# Fitting a helical minibinder to a bacterial BRCT domain

How can a small protein hold on to a surface where oily and polar side chains lie next to each other? Burying a hydrocarbon group is usually favorable, while burying a polar one costs it the water that surrounds it. That is the problem at this largely helical site on a BRCA1 C Terminus (BRCT) domain-containing protein from Carnobacteriaceae.

The target sequence is: MIRNKTVVFTGTLSSMTRKQAQTLVRSLGGQIQYGVSKKTTILVIGRSNFNLFEQDHRSLKLKYAEELQDKGVPLKKMGEEEFIKLAIAQLQSKLNE

The starting binder, 65 residues long, is: MNDEAVGESLLENLAAFLSLFKTGDKKKFKRIDKKLKKKYDKEVHETGKEIAGILGNIIDRMENQ

Computed backbone of the complex, before any changes:
Amino acid sequence: MIRNKTVVFTGTLSSMTRKQAQTLVRSLGGQIQYGVSKKTTILVIGRSNFNLFEQDHRSLKLKYAEELQDKGVPLKKMGEEEFIKLAIAQLQSKLNE
Amino acid sequence: MNDEAVGESLLENLAAFLSLFKTGDKKKFKRIDKKLKKKYDKEVHETGKEIAGILGNIIDRMENQ
Repeated sequence: MIRNKTVVFTGTLSSMTRKQAQTLVRSLGGQIQYGVSKKTTILVIGRSNFNLFEQDHRSLKLKYAEELQDKGVPLKKMGEEEFIKLAIAQLQSKLNE
Repeated sequence: MNDEAVGESLLENLAAFLSLFKTGDKKKFKRIDKKLKKKYDKEVHETGKEIAGILGNIIDRMENQ
């Protein structure tokens, strides 16, 4: 469930724009932050445009998120497909009420 | 934009339009579209339709595999 979650996006989404995805999160009762923090509960990981052998901004966000997880922060990492499936499932559940 | 009010409004929009993608009922779609246009701000209404369209197409691709 995305409801009451704090969501950060990193990388590029293939299905929709960053703004559309953030709007979708808000509609489902989630909150948006632009950077990873102790309040982050979901990190949605998109694609990267550059070589993984070089430091990139996506890799730095992932590393910080992993450090927070190691400290016990209840943060979940997920890909775009998982995020879209969660959103669809939540919307379909609303339709059956 | 007021986040709480917009969130609830947008959820109603998304759910309504996504339901109509499942049925394909053009007459019902037109009626609900008109209703939601009157009820909500133009930006909220248009954004809801836009995202629902994207999700509807994704659902169609998933079901056709």

The binder meets the target with its helices 1 and 3. Each mutant carries substitutions in the binder and is compared with the parent sequence, meaning the best design so far. All structures and effects on binding come from a prediction model, so they are plausible guesses rather than measurements.

## The two contacting helices

Q: What happens when Ile51, in helix 3, is changed to Gln?

A: The mutant comes out far behind in the prediction, and the parent sequence stays. Ile51 rests against the target's Gln20, Thr23 and Leu24, whereas with Gln the model finds no convincing way to dock the binder. The amide probably gives up water without finding good partners in return.

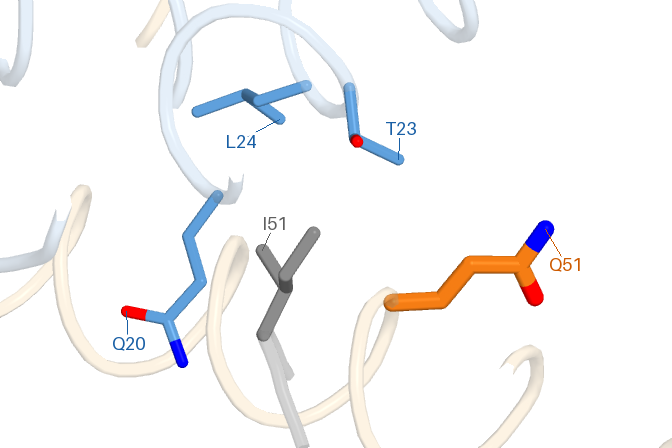
Ile51 to Gln, laid onto the earlier pose beside target Gln20, Thr23 and Leu24, with the old side chain gray, the new one orange and target residues blue. Dashes in these pictures mark polar contacts in a single prediction; the discussion ignores those that don't recur across predictions.

Q: How does the binder fare with Leu11 to Lys and Leu14 to Met in helix 1, plus Leu55 to Gln in helix 3?

A: The prediction puts it far behind, so none is kept. In the parent sequence, Leu14 lies against the target's Leu91, Leu55 against Leu24, and Leu11 grazes Ser27, Leu28, Leu91 and Lys94. The mutant has no reliable placement. Adding a charge and an amide to this oily face is a likely cause, though the substitutions cannot be judged separately.

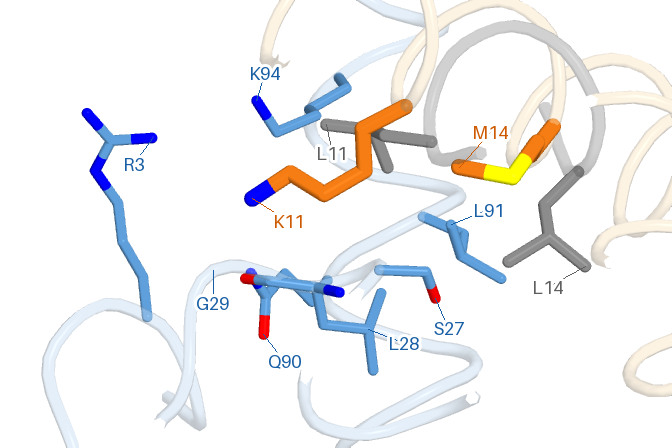
Leu11 to Lys and Leu14 to Met, with target residues including Ser27, Leu28, Leu91 and Lys94.

## Along helix 1

Q: What is the effect of Ala15 to Leu?

A: This mutant comes out ahead in the prediction and becomes the parent sequence. Alanine reaches only the target's Leu95, while leucine also covers Leu91 and Lys94, plausibly burying more nonpolar surface. Elsewhere, binder Leu11 settles against target Ser27, binder Leu55 meets target Ile88, and binder Glu43 forms a salt bridge with target Lys19.

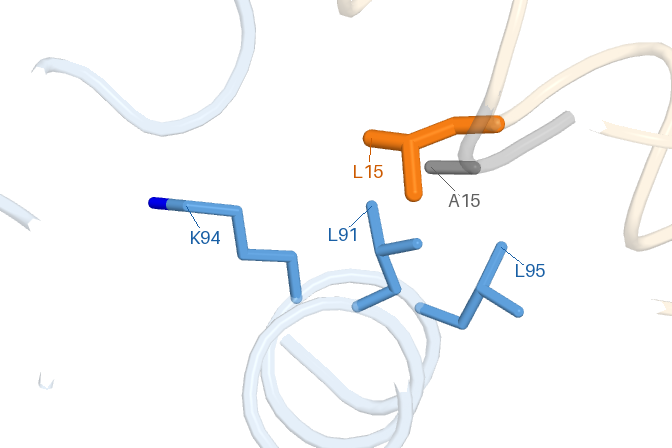
Ala15 to Leu, with target Leu91, Lys94 and Leu95.

Q: What follows from Leu10 to Ile?

A: The prediction places the mutant ahead, and Ile10 is carried forward. Both side chains lie against the target's Thr23 and Ser27, so the contacts do not explain the gain. Isoleucine branches closer to the backbone and may simply fit differently.

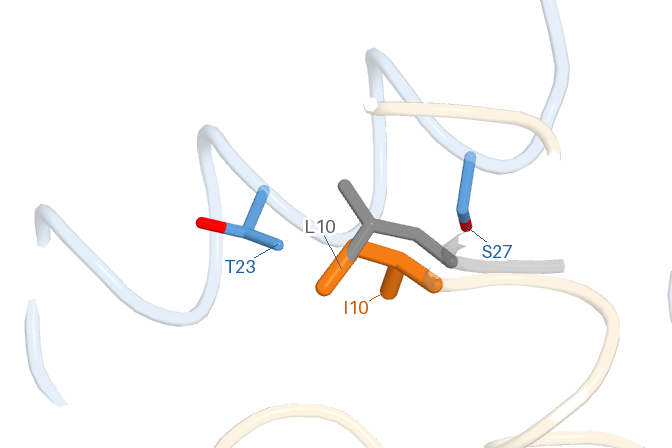
Leu10 to Ile, with target Thr23 and Ser27.

Q: And Leu14 to Ile, one turn further along?

A: It comes out ahead in the prediction and joins the parent sequence. Either residue presses on the target's Leu91. The hydrophobic pairing is preserved, and the contacts offer no clear reason for the improvement.

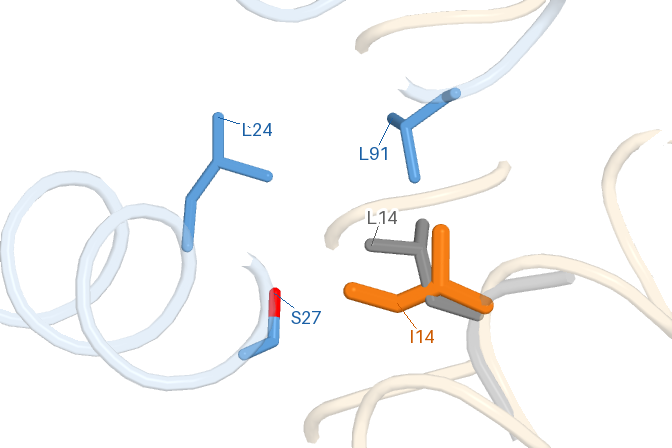
Leu14 to Ile, with target Leu24, Ser27 and Leu91.

Q: What do Asn13 to His and Ile14 to Leu, together with His45 to Tyr in helix 3, do?

A: The combination is ahead in the prediction, and all three substitutions are kept. Positions 13 and 45 make no lasting contact with the target before or after, and position 14 stays on the target's Leu91.

The rest of helix 1 changes partners. Binder Asp3 now meets target Arg26 and binder Val6 meets target Ser27, which binder Leu11 leaves. Binder Ile10 moves from target Thr23 and Ser27 to Leu91, a more hydrophobic neighbor. This rearrangement may explain the gain, but no single substitution can be credited.

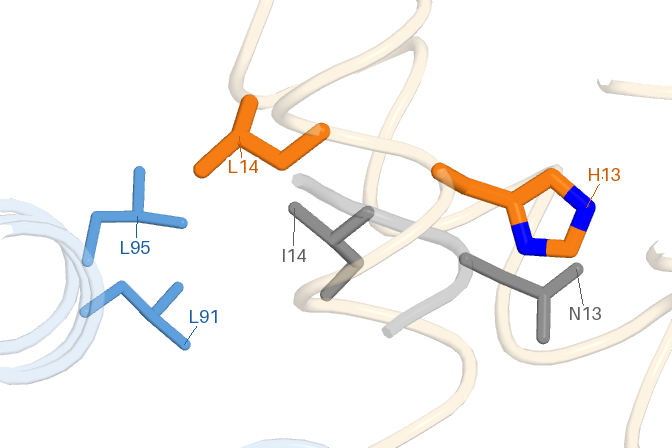
Ile14 to Leu and Asn13 to His, with the old binder laid onto the new pose beside target Leu91 and Leu95.

## From helix 3 back through the loop to helix 1

Q: How does Thr47 to Leu, in helix 3, compare?

A: It comes out about level in the prediction and is not adopted. Threonine and leucine both only brush the target's Thr23, so the larger side chain apparently finds little to bury. A hydrogen bond appears between binder Glu50 and target Gln20, without a net benefit.

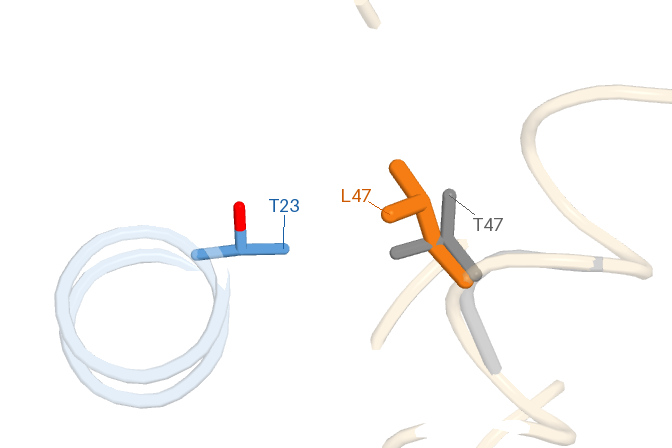
Thr47 to Leu, with target Thr23.

Q: What about Asp25 to Asn, in the loop after helix 1?

A: The prediction is essentially unchanged, and Asp25 stays. Neither residue has a steady partner on the target, which is presumably why removing the charge matters so little.

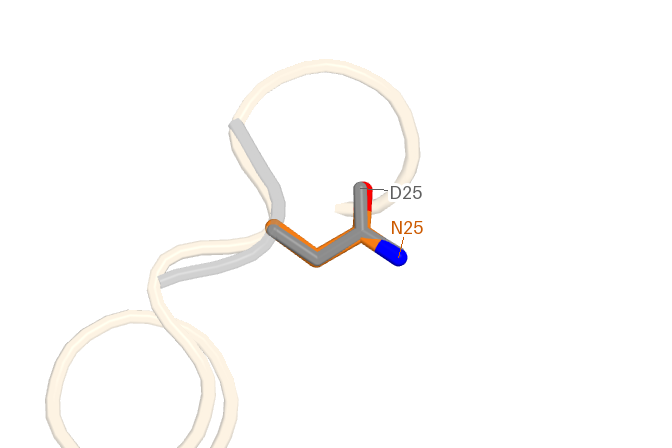
Asp25 to Asn, with no target residue near enough to be drawn.

Q: What results from Ile10 to Leu and Leu15 to Ala, combined with Lys26 to Glu in helix 2?

A: The mutant roughly ties in the prediction, so the parent sequence stands. Position 10 keeps the target's Leu91, and binder position 26 has no steady contact with either charge. Binder Leu14 gains target Leu95, while binder Val6 loses target Ser27.

By now Leu15 only skims the target's Leu95, as alanine does. Its earlier advantage may have depended on how helix 1 sat at the time, although offsetting effects among the substitutions are also possible.

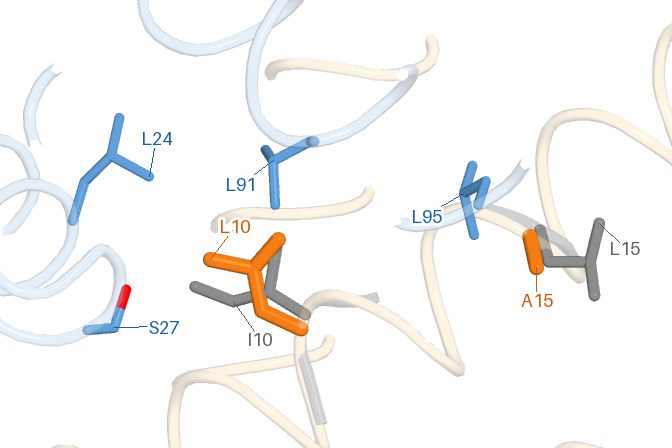
Ile10 to Leu and Leu15 to Ala, with target Leu24, Ser27, Leu91 and Leu95.

## The face of helix 3

Q: What does Ile51 to Arg do?

A: It falls far behind in the prediction and is dropped. Ile51 sits against the target's Gln20 and Thr23, but the arginine mutant cannot be placed with confidence. Together with the glutamine result, this suggests that the spot suits a hydrocarbon side chain despite its polar neighbors.

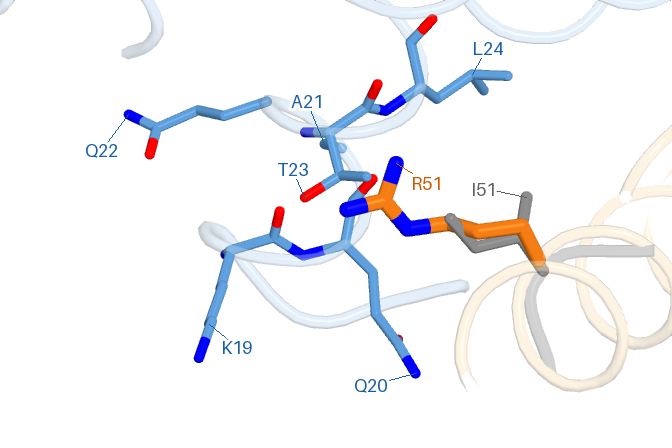
Ile51 to Arg, laid onto the earlier pose beside target Lys19 through Leu24.

Q: How does Leu55 to Tyr turn out?

A: This mutant comes out far behind in the prediction, and Leu55 is retained. Leucine nestles against the target's Leu24 and Ile84. With tyrosine the binder adopts a different pose, in which the new residue touches target Ser15 and Ile84 and hydrogen bonds to Ser15 and Glu80. The ring and its hydroxyl probably do not fit the original space, and the new bonds fail to compensate.

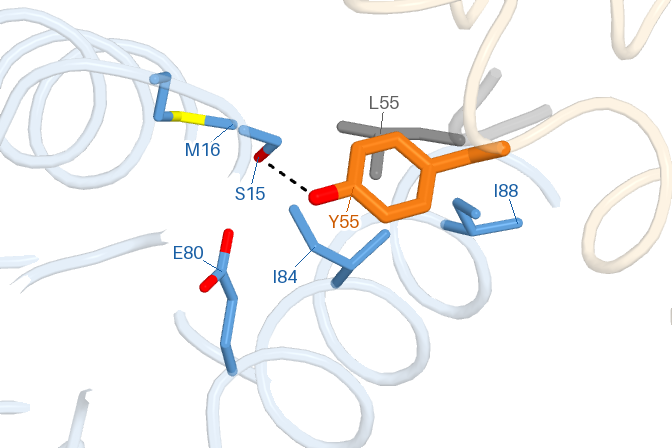
Leu55 to Tyr, with the old binder laid onto the new pose beside target Ser15, Met16, Glu80, Ile84 and Ile88.

Q: What is the outcome of Ile59 to Phe?

A: The prediction puts it behind, so Ile59 stays. Phenylalanine keeps isoleucine's contact with the target's Ile88 and adds Gln92. Binder Leu55 also gains target Ile88, and binder Met62 gains target Lys85. These additions do not account for the setback, though a rigid ring may fit less comfortably here.

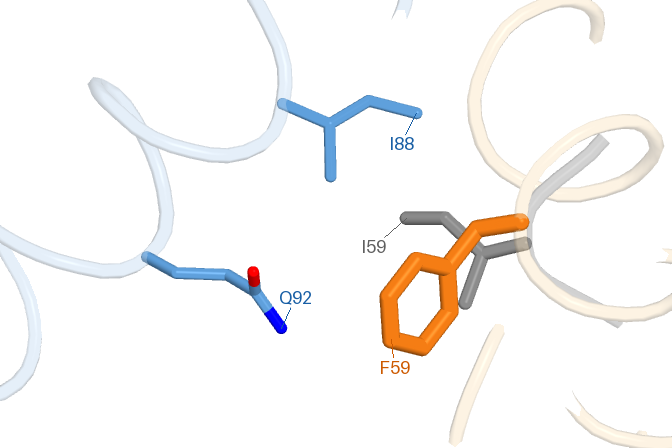
Ile59 to Phe, with target Ile88 and Gln92.

## Across both helices

Q: What happens with Ile10 to Glu, in helix 1?

A: The mutant lands far behind in the prediction and is set aside. Glutamate exchanges packing on the target's Leu91 for a hydrogen bond to Ser27. Binder Leu11 also loses target Leu91, and binder Leu55 loses target Ile84. The carboxylate seems to unsettle hydrophobic packing on both helices, a cost the hydrogen bond does not repay.

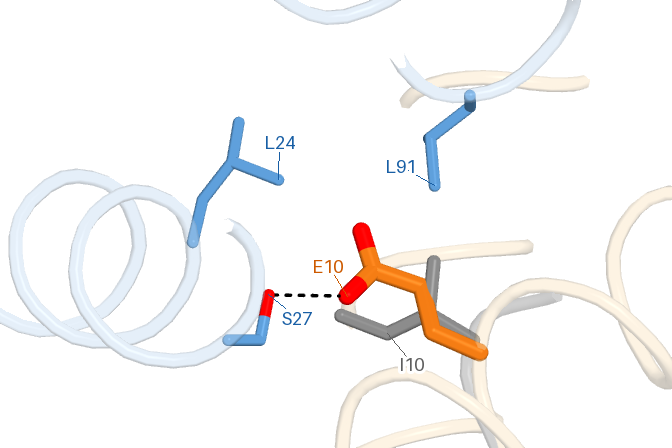
Ile10 to Glu, with target Leu24, Ser27 and Leu91.

Q: And Ile54 to Pro, in helix 3?

A: It comes out far behind in the prediction, leaving the parent sequence in place. Isoleucine covers Ser15 and Met16 in a target loop, while proline keeps only Met16. Proline lacks the backbone NH that a helix needs for hydrogen bonding, so it may distort helix 3. That could also explain why the binder's distant Leu14 loses target Leu91.

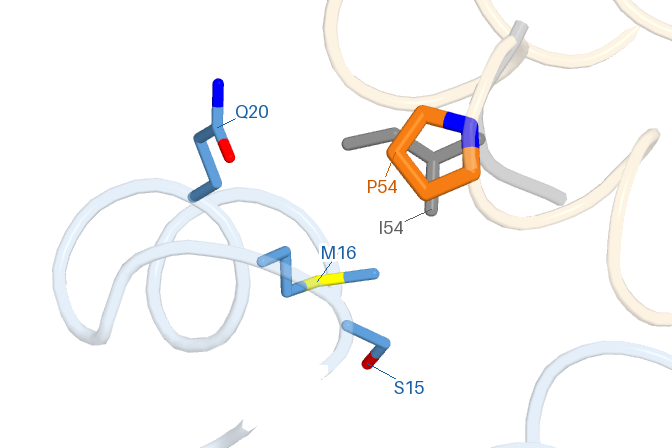
Ile54 to Pro, with target Ser15, Met16 and Gln20.

Q: Where does Ile51 to Leu stand?

A: The prediction has it about even with the parent sequence, which keeps Ile51. Leucine retains the target's Gln20 and Thr23 and adds Leu24. Binder Glu50 gains a hydrogen bond to target Gln20, while binder Leu55 loses target Ile84. Set beside glutamine and arginine, this implies that nonpolar character at a similar size matters more than exact branching.

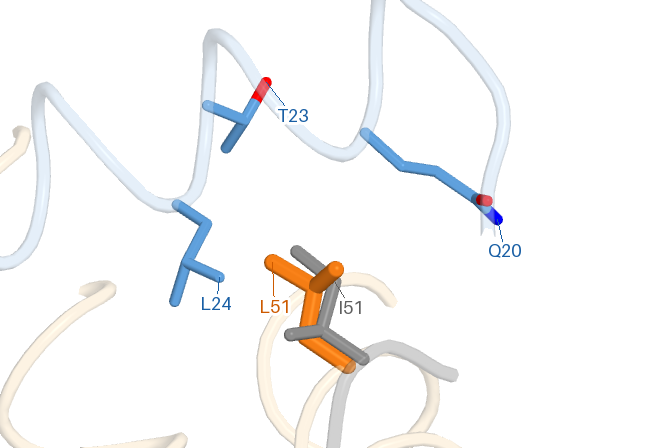
Ile51 to Leu, with target Gln20, Thr23 and Leu24.

Q: What comes of combining Leu15 to Met, Ile54 to Lys and Leu55 to Ala?

A: This mutant comes out behind in the prediction, and none is carried forward. Met15 sits more firmly on the target's Leu95 than leucine does. Lys54 keeps target Met16, loses Ser15 and hydrogen bonds to Gln20. Ala55 gives up target Leu24 and Ile84 and only grazes Ile88 and Leu91.

Other contacts shift in both directions, with binder Leu14 gaining target Leu95, for example, and binder Leu11 losing target Leu91. A gap at position 55 is a plausible cause, but it is not tested alone.

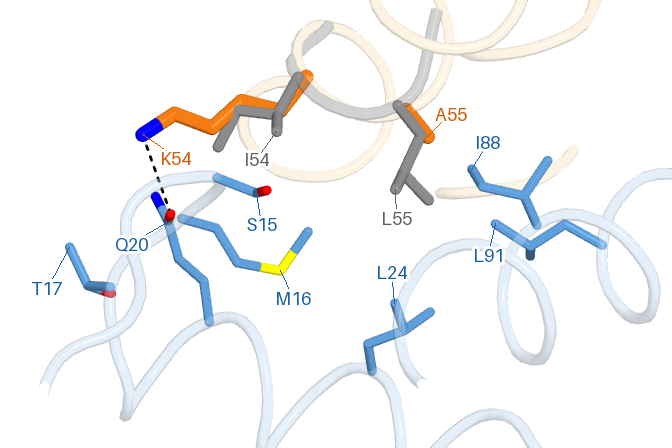
Ile54 to Lys and Leu55 to Ala, with target residues including Ser15, Met16, Gln20, Leu24, Ile88 and Leu91.

Q: How does Leu14 to Glu, in helix 1, fare?

A: It comes out behind in the prediction and is not kept. Leucine packs against the target's Leu91, whereas glutamate loses that partner and scarcely reaches Leu95. A charged group is presumably a poor match for these leucines.

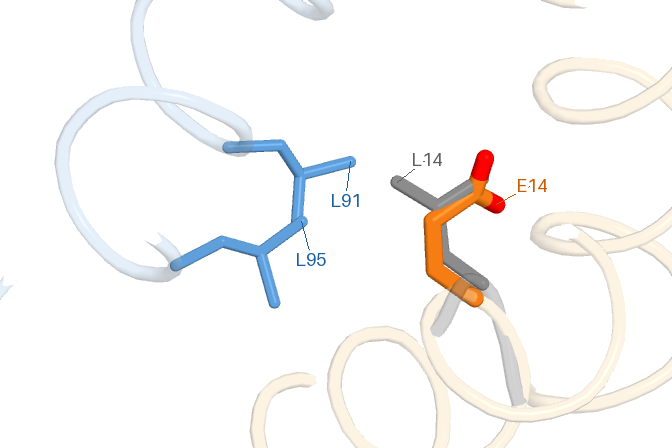
Leu14 to Glu, with target Leu91 and Leu95.

## The whole interface

The best design comes out far ahead of the starting binder in the prediction, with a confidently modelled interface. Its net substitutions are Leu10 to Ile, Asn13 to His, Ala15 to Leu and His45 to Tyr.

The final sequence is: MNDEAVGESILEHLLAFLSLFKTGDKKKFKRIDKKLKKKYDKEVYETGKEIAGILGNIIDRMENQ

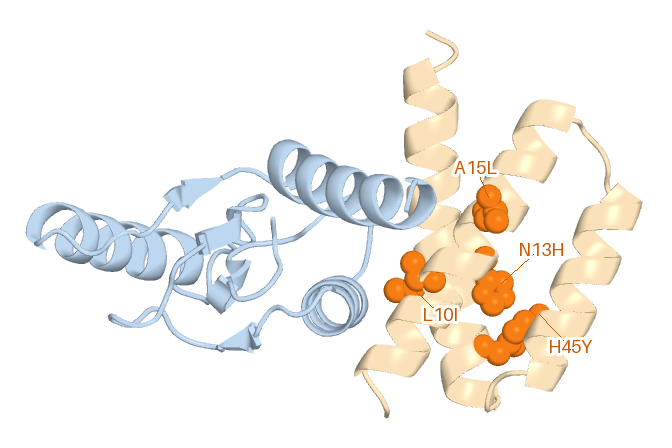
The final complex, with the target pale blue, the binder pale orange and side chains that differ from the start as orange spheres.

The predictions favor a medium-sized aliphatic face on each contacting helix. On helix 1, binder positions 10, 11 and 14 gather around the target's Leu91, with Leu11 also reaching Lys94 and Leu95. Either leucine or isoleucine appears to serve at 10 and 14, while the benefit of Leu15 seems to depend on context. Near the start of this helix, binder Val6 rests on target Ser27 and binder Asp3 forms a salt bridge with target Arg26, though neither is varied.

On helix 3, the predictions favor isoleucine or leucine at 51, against the target's Gln20 and Thr23. Binder Ile54 covers target Ser15 and Met16, and binder Leu55 fits against target Leu24 and Ile84. Binder Ile58, which is not varied, lies on target Ile84 and Ile88, and binder Ile59 shares Ile88.

The predictions argue against glutamate at 10 or 14, glutamine or arginine at 51, proline at 54, and aromatic rings at 55 or 59. In these mutants, new hydrogen bonds do not make up for lost hydrophobic fit.